# Substitutions in a nanobody against a DUF1934 protein

Target, a DUF1934 domain-containing protein from unclassified Bacillota: MEFVTDGRLYFRNGAAYVVYEESGVSGMPSGKTVLKVKDDTVRMRRAGGEVNAELYFERGKRFSSTYDTPYGSMGVEVLTNLVENGLDTETGSGKISINYDVSLEGLAEGKNQLTIDIL

Starting nanobody (VHH): QVQLQESGGGLVQAGGSLRLSCAASGRPSSIFSMGWFRQAPGKEREFVAAVVFDFNLAYYADSVKGRFTISRDNAKNTVFLQMNSLKPEDTAVYYCAGNRNPSRFRTEGEADYWGKGTQVTVSS

Computed backbone of the complex, before any changes:
């Protein structure tokens, strides 16, 4: 799945913050997403819409959280295989890639690849 | 109100393939997962496959694993069921279904939305 949106990039205290919004088109939940990128770690938070979620990605680490909606909540666990931070702080552009395994409260498991291209 | 519309059913020879489609309309952003159940004559409606939207993760009944593939077209709120290596025991009415509560979705009691069904008949 791929989408393009306008976003904002901020640099604060050795971290990059990527902020963008989603409108709920095609079944995607609406809300605001903030990525905090520091070294080769990423914290992702979605809020301000129908869904609240937080995920943390660091190579070799597990992270457990909840996926909260107006209709209920579900446990989420990720295991990060790789984080590549290709962001160039001079140009404000680059690619951030996250490869991880995901488990949804014993319901389903799979592998995901998230790629953020900042142009 | 969410509405689900199935298509793609029909008659096929054993060993053949069919692809079912289910389009969601109304307020599809309330859908957590969508999938397929089936009901053979004289049997209860049983789970076949589902995909969780926000994580794009699929899961299957053991009887169809390896033969059926569920997929999603995010741009159109459409879910597909590719059915390969079909057997006569796959003959059933196939129902598209969806839920909004982020809970396990494997029994008909957990579904919030249903399509009208499409017949699949596999001849030997």
């Amino acid at each position: 799945m791929e989408f393009v949106t306008d976003g904002r990039l901020y640099f604060r205290n050795g971290a990059a913050y990527v902020v963008y919004e989603e409108s709920g088109v095609s079944g995607m939940p609406s809300g605001k997403t903030v990525l905090k990128v520091k070294d080769d770690t990423v914290r992702m938070r979605r809020a301000g819409g129908e869904v609240n979620a937080e995920l943390y990605f660091e190579r070799g680490k597990r992270f457990s959280s909840t996926y909260d909606t107006p209709y209920g909540s579900m446990g989420v666990e990720v295991l990060t295989n790789l984080v590549e931070n290709g962001l160039d702080t001079e140009t404000g552009s680059g690619k951030i890639s996250i490869n991880y395994d995901v488990s949804l409260e014993g319901l389903a498991e799979g592998k995901n690849q998230l790629t953020i291209d900042i142009l | 109100q969410v509405q689900l519309q199935e298509s793609g059913g029909g008659l096929v020879q054993a060993g053949g393939s069919l692809r079912l489609s289910c389009a969601a309309s109304g307020r599809p952003s309330s859908i957590f997962s969508m999938g397929w159940f089936r009901q053979a004559p004289g049997k209860e409606r049983e789970f076949v496959a589902a995909v969780v939207f926000d994580f794009n993760l699929a899961y299957y009944a053991d009887s169809v694993k390896g033969r059926f593939t569920i997929s999603r077209d995010n741009a159109k709120n459409t879910v597909f069921l590719q059915m390969n290596s079909l057997k006569p025991e796959d003959t059933a009415v196939y129902y598209c279904a969806g839920n909004r509560n982020p809970s396990r979705f494997r029994t008909e009691g957990e579904a919030d939305y249903w399509g009208k069904g499409t017949q699949v008949t596999v001849s030997s």

The site lies mostly on target strands, where Y67, M74, V102, L104, L107 and A108 form a largely hydrophobic surface, with P29, E50 and Y71 on loops. The binder's CDR2 rests on the strands, while CDR1 and CDR3 both reach target Y71. Numbering is sequential along each chain and follows no antibody scheme.

All structures are models, and every binding outcome is predicted from them rather than measured.

## 1. L57A

Binder L57, in CDR2, lies against target V102, L104, A108, E109 and G110. Alanine here is predicted to stabilize the complex. It still touches target L104, A108 and E109, while contacts rearrange around binder F32, F55 and P102, so a smaller side chain may let the loops settle better. L57A is carried forward.

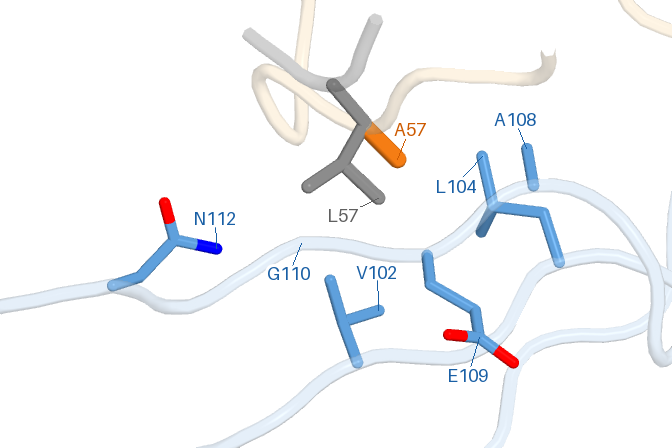
L57A beside target L104, A108 and E109, with the old side chain gray, the new one orange and target residues blue. Dashes in these pictures mark polar contacts in a single prediction; a bond that most other predictions lack is treated as absent in the text.

## 2. F32Y

In CDR1, binder F32 contacts target P29, V51, T69 and Y71. Predicted affinity is about level with the best design so far. Tyrosine keeps T69 and Y71 and hydrogen-bonds to target E50, perhaps offsetting the packing it gives up. F32 stays.

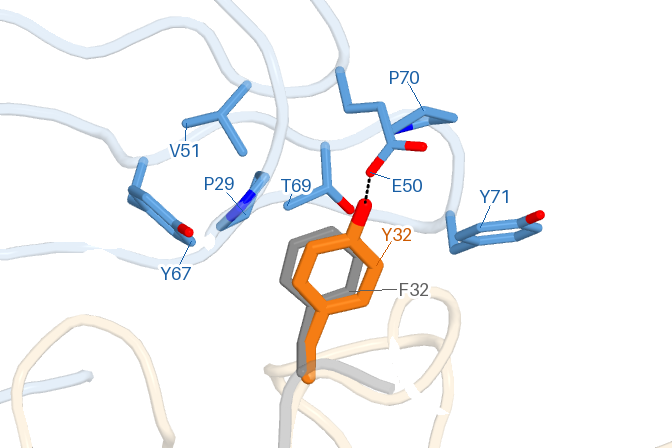
F32Y among target P29, E50, V51, T69 and Y71.

## 3. F55N/Y59F

Binder F55, in CDR2, nestles among target Y67, M74, V76, V102 and L104, with a backbone hydrogen bond to N112. Binder Y59 meets target L107 and A108. The pair brings a large predicted loss and is dropped. The candidate cannot be placed reliably, so its contacts are unknown. A polar amide in a hydrophobic patch is a plausible cause, but neither substitution is isolated.

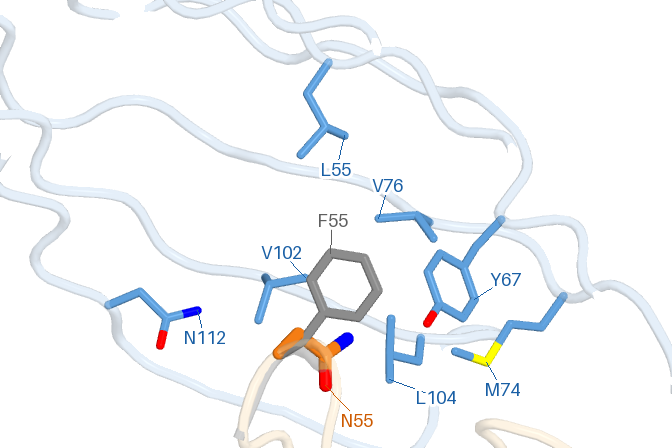
F55N, laid onto the earlier design's pose, near target Y67, M74, V102 and L104.

## 4. S103L

Binder S103, in CDR3, only grazes target S73 and M74. Leucine leaves predicted stability essentially unchanged. It packs against target M74 and E105, but binder F32 and F55 shed some contacts, which may cancel the benefit. The candidate is set aside.

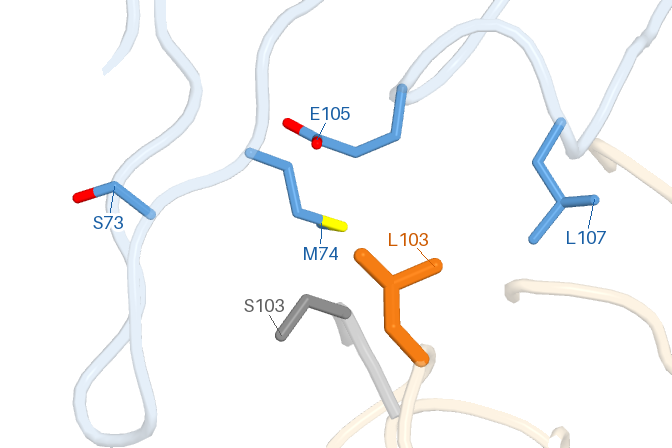
S103L beside target S73, M74 and E105.

## 5. P102A

Binder P102, in CDR3, sits against target Y67, T69 and M74. Predicted affinity falls sharply. Alanine merely brushes M74, and binder N101 loses its hydrogen bond to the backbone of target Y71. The proline ring probably shapes the loop as well as filling space, and it is retained.

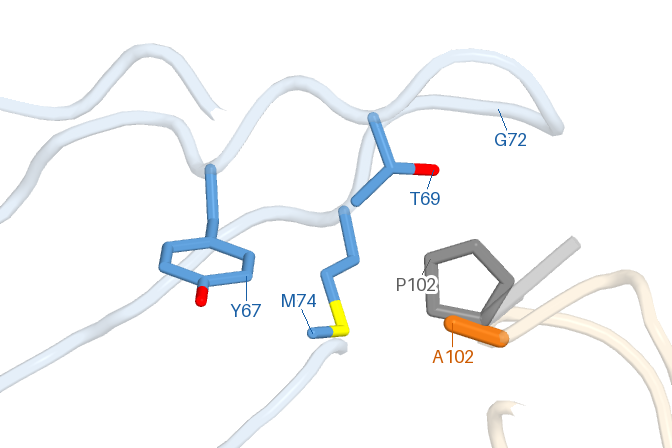
P102A facing target Y67, T69 and M74.

## 6. A57S/R100K

Binder A57 touches target L104, A108 and E109, and binder R100, in CDR3, leans on target Y71. Together the substitutions are predicted to destabilize the complex greatly and are discarded. No dependable pose emerges to explain why. A hydroxyl may be costly in the snug space at 57, or lysine may miss arginine's flat packing surface.

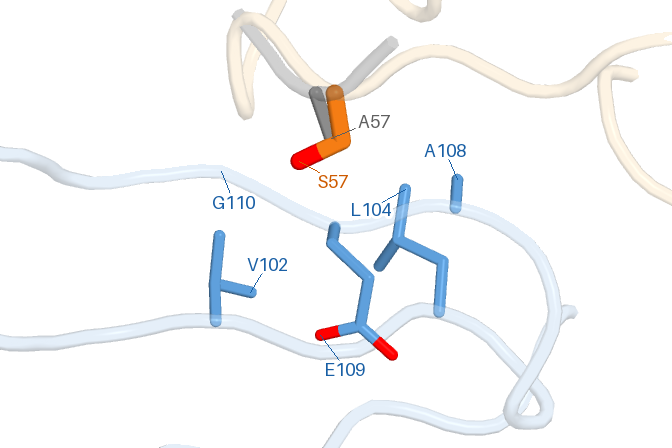
A57S near target L104, A108 and E109.

## 7. D54F

In CDR2, binder D54 packs against target Y67 and hydrogen-bonds to it. There is no clear predicted gain or loss. Phenylalanine contacts target R46 and Y67, so added packing may compensate for the missing hydrogen bond. D54 remains.

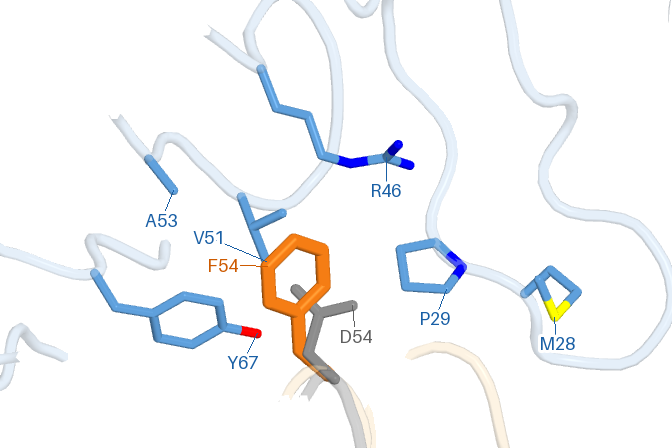
D54F with target P29, R46 and Y67.

## 8. V52L/N101I

Binder V52, in CDR2, touches target L104, while binder N101 rests on target Y71 and bonds to its backbone. The result is a large predicted loss, and neither substitution is kept. The pose shifts, with L52 meeting target M74 and I101 meeting P70 and Y71. Isoleucine's side chain cannot make the hydrogen bond, which may matter, though the two effects cannot be separated.

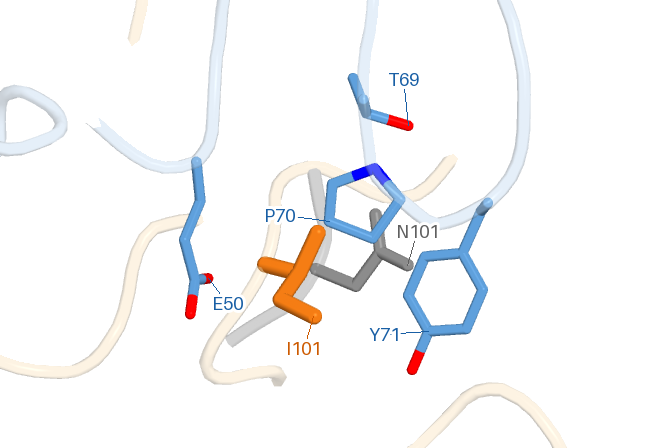
N101I near target P70 and Y71, with the old binder laid onto the new pose.

## 9. Y59W

Binder Y59, in CDR2, covers target L107 and A108. With tryptophan, predicted affinity falls. The larger ring touches the same residues, so the contacts do not explain the loss. Tyrosine stays.

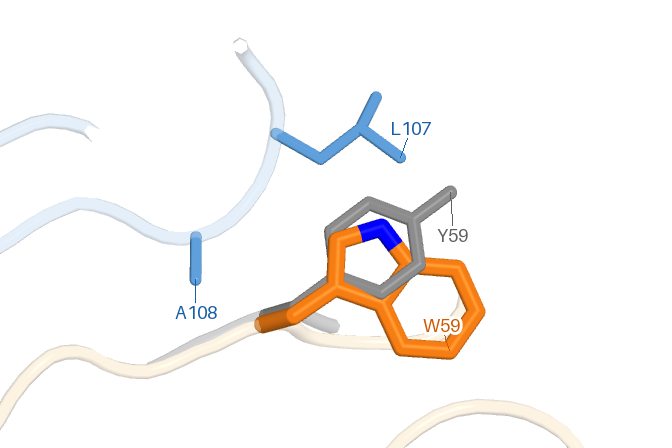
Y59W against target L107 and A108.

## 10. F32Y/V52F

Binder F32 contacts target P29, V51, T69 and Y71, and binder V52 contacts target L104. The candidate is predicted to bind about as well as the best design so far, which stands. Y32 again hydrogen-bonds to target E50, and F52 spans target M74 and L104. Contacts lost by binder F55 and R106 may balance these additions.

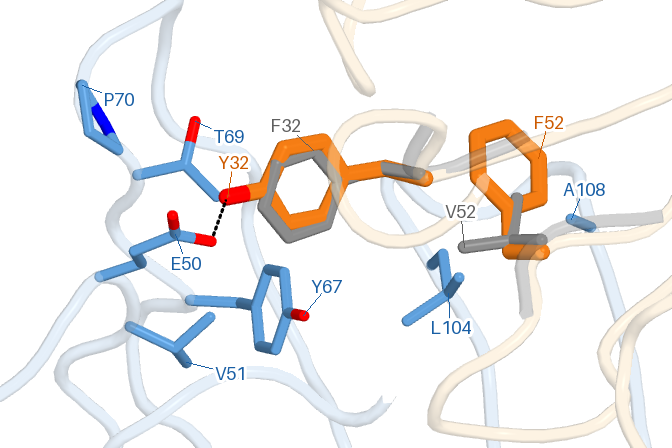
F32Y/V52F with target E50, Y67, T69 and L104.

## 11. Y59W/N101L

Binder Y59 lies on target L107 and A108, and binder N101 bonds to the backbone of target Y71. This pair is predicted to destabilize the complex and is dropped. W59 keeps the same partners, while L101 touches target Y71 and G72 without the hydrogen bond. Y59W is unfavorable alone, so the part played by N101L is uncertain.

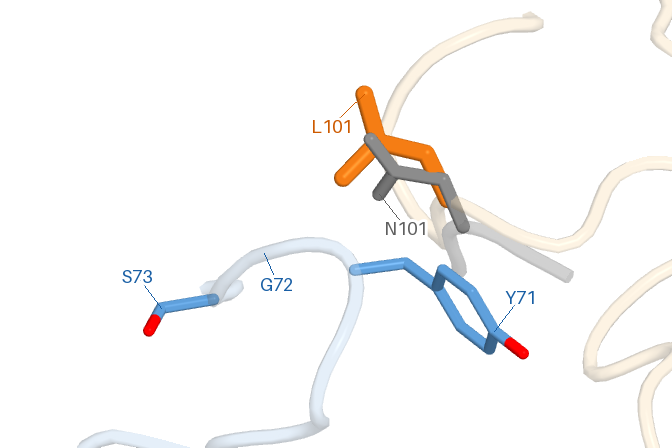
N101L beside target Y71, G72 and S73.

## 12. R100K/F105L

In CDR3, binder R100 contacts target Y71 and binder F105 contacts target A108. Predicted affinity falls steeply, and both original residues stay. K100 hardly reaches Y71, and L105 has no lasting target contact. R100K also features in the large loss of candidate 6, which casts suspicion on lysine without isolating it.

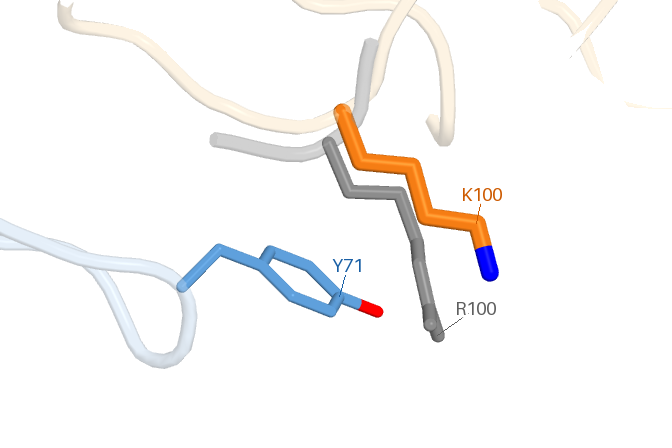
R100K next to target Y71.

## 13. P102F

Binder P102 packs against target Y67, T69 and M74. Phenylalanine gives a predicted loss and is not kept. It reaches the same residues, but binder F32, F55 and F105 lose contacts. As with alanine, this suggests that proline's constrained backbone helps organize the interface.

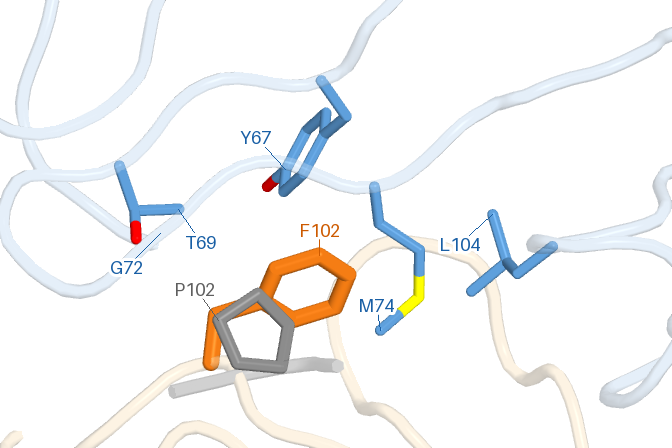
P102F among target Y67, T69 and M74.

## 14. A58T/S103L

Binder A58, in CDR2, shares a backbone-to-backbone hydrogen bond with target E109, and binder S103 skims target S73 and M74. Predicted affinity rises, and both substitutions are carried forward. T58 preserves the bond, while L103 packs against target M74, L104 and E105. Since S103L alone changes little, the gain appears to need threonine, by itself or with leucine. Its branched side chain may favor the extended backbone that pairs with the target strand.

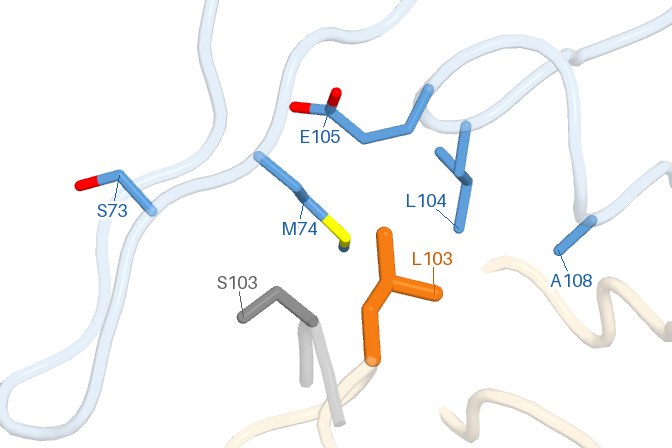
S103L with target M74, L104 and E105.

## 15. P102S

In the best design so far, binder P102 touches target M74. Serine is predicted to destabilize the complex. It makes no persistent target contact and probably loosens the loop, so proline stays.

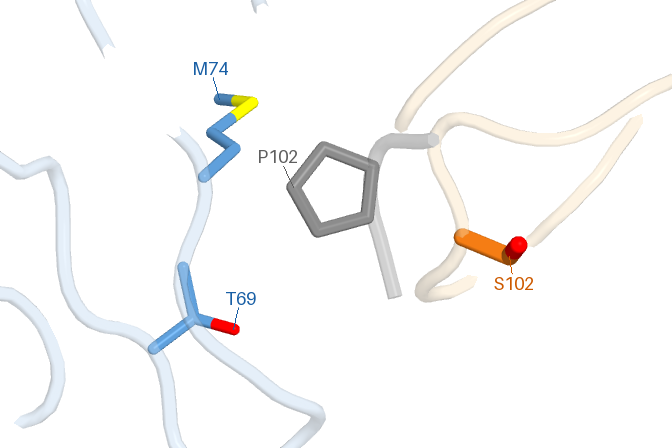
P102S near target T69 and M74.

## 16. R104L

Binder R104, in CDR3, has no stable contact with the target at this stage. Leucine yields a predicted gain and is carried forward. The pose shifts, and the new side chain lies among target M74, L104, E105, L107 and A108. Binder L103 now reaches target Y71 and G72, while binder R100 leaves Y71. Leucine likely suits this mostly nonpolar patch better than a charged arginine does.

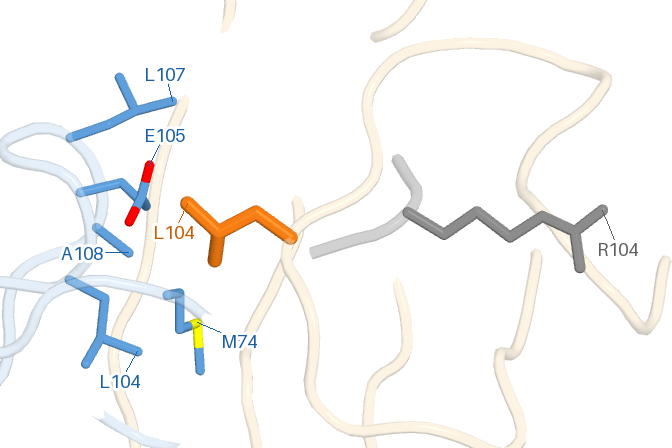
R104L among target M74, L104, E105, L107 and A108, with the old binder laid onto the new pose.

## 17. F32Y

Binder F32 now rests on target M28 and P29. Predicted affinity holds roughly steady. Tyrosine touches target G27, P29 and E50 and again hydrogen-bonds to E50. That bond may only repay the cost of taking the polar groups out of water. F32 is retained.

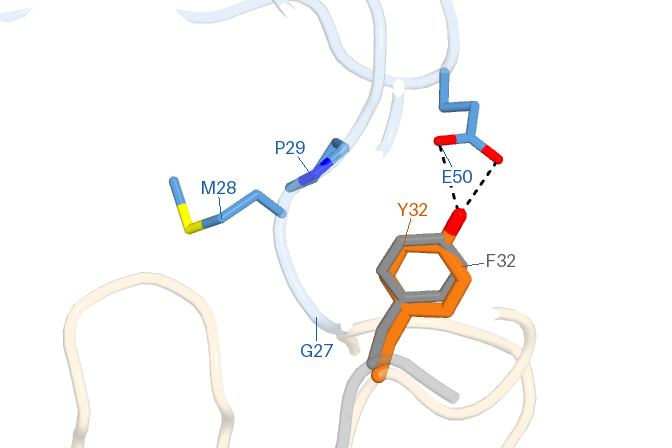
F32Y beside target G27, M28, P29 and E50.

## The final design

The best design overall is candidate 16, carrying L57A/A58T/S103L/R104L. It shows a large predicted gain over the start, and its interface is modelled with confidence.

Final sequence: QVQLQESGGGLVQAGGSLRLSCAASGRPSSIFSMGWFRQAPGKEREFVAAVVFDFNATYYADSVKGRFTISRDNAKNTVFLQMNSLKPEDTAVYYCAGNRNPLLFRTEGEADYWGKGTQVTVSS

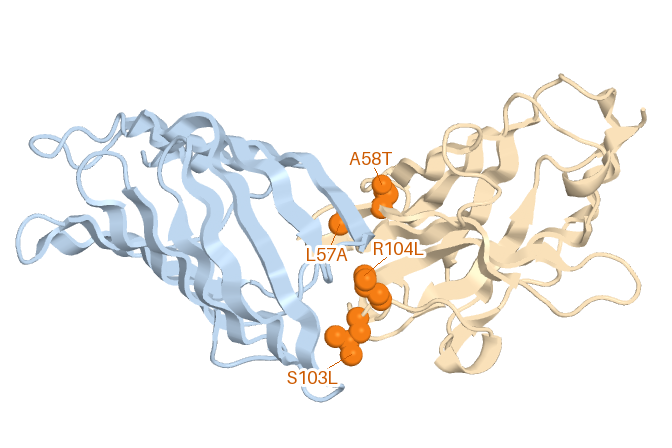
The final complex, with the target pale blue, the binder pale orange and side chains that differ from the start as orange spheres.

## What this target wants from a binder

In CDR2, the predictions favor an aromatic F55 against target L55, Y67, Y100, V102 and L104, and a small alanine at 57. They also favor T58 pairing with the backbone of target E109, and tyrosine at 59 over target L107 and A108. Binder D54 forms a salt bridge with target R46 and a hydrogen bond to Y67, although phenylalanine is tolerated there in an earlier design.

In CDR3, they favor proline at 102 and leucine at 104 on the hydrophobic strands. Binder L103, adopted together with T58, joins N101 against target Y71. In CDR1, either phenylalanine or tyrosine serves at 32.

The predictions argue against alanine, serine or phenylalanine at binder position 102, and against tryptophan at 59. They strongly disfavor F55N/Y59F, A57S/R100K, V52L/N101I and R100K/F105L, though only as pairs. Extra contacts alone often bring no predicted gain, so each substitution is best judged along with what it displaces.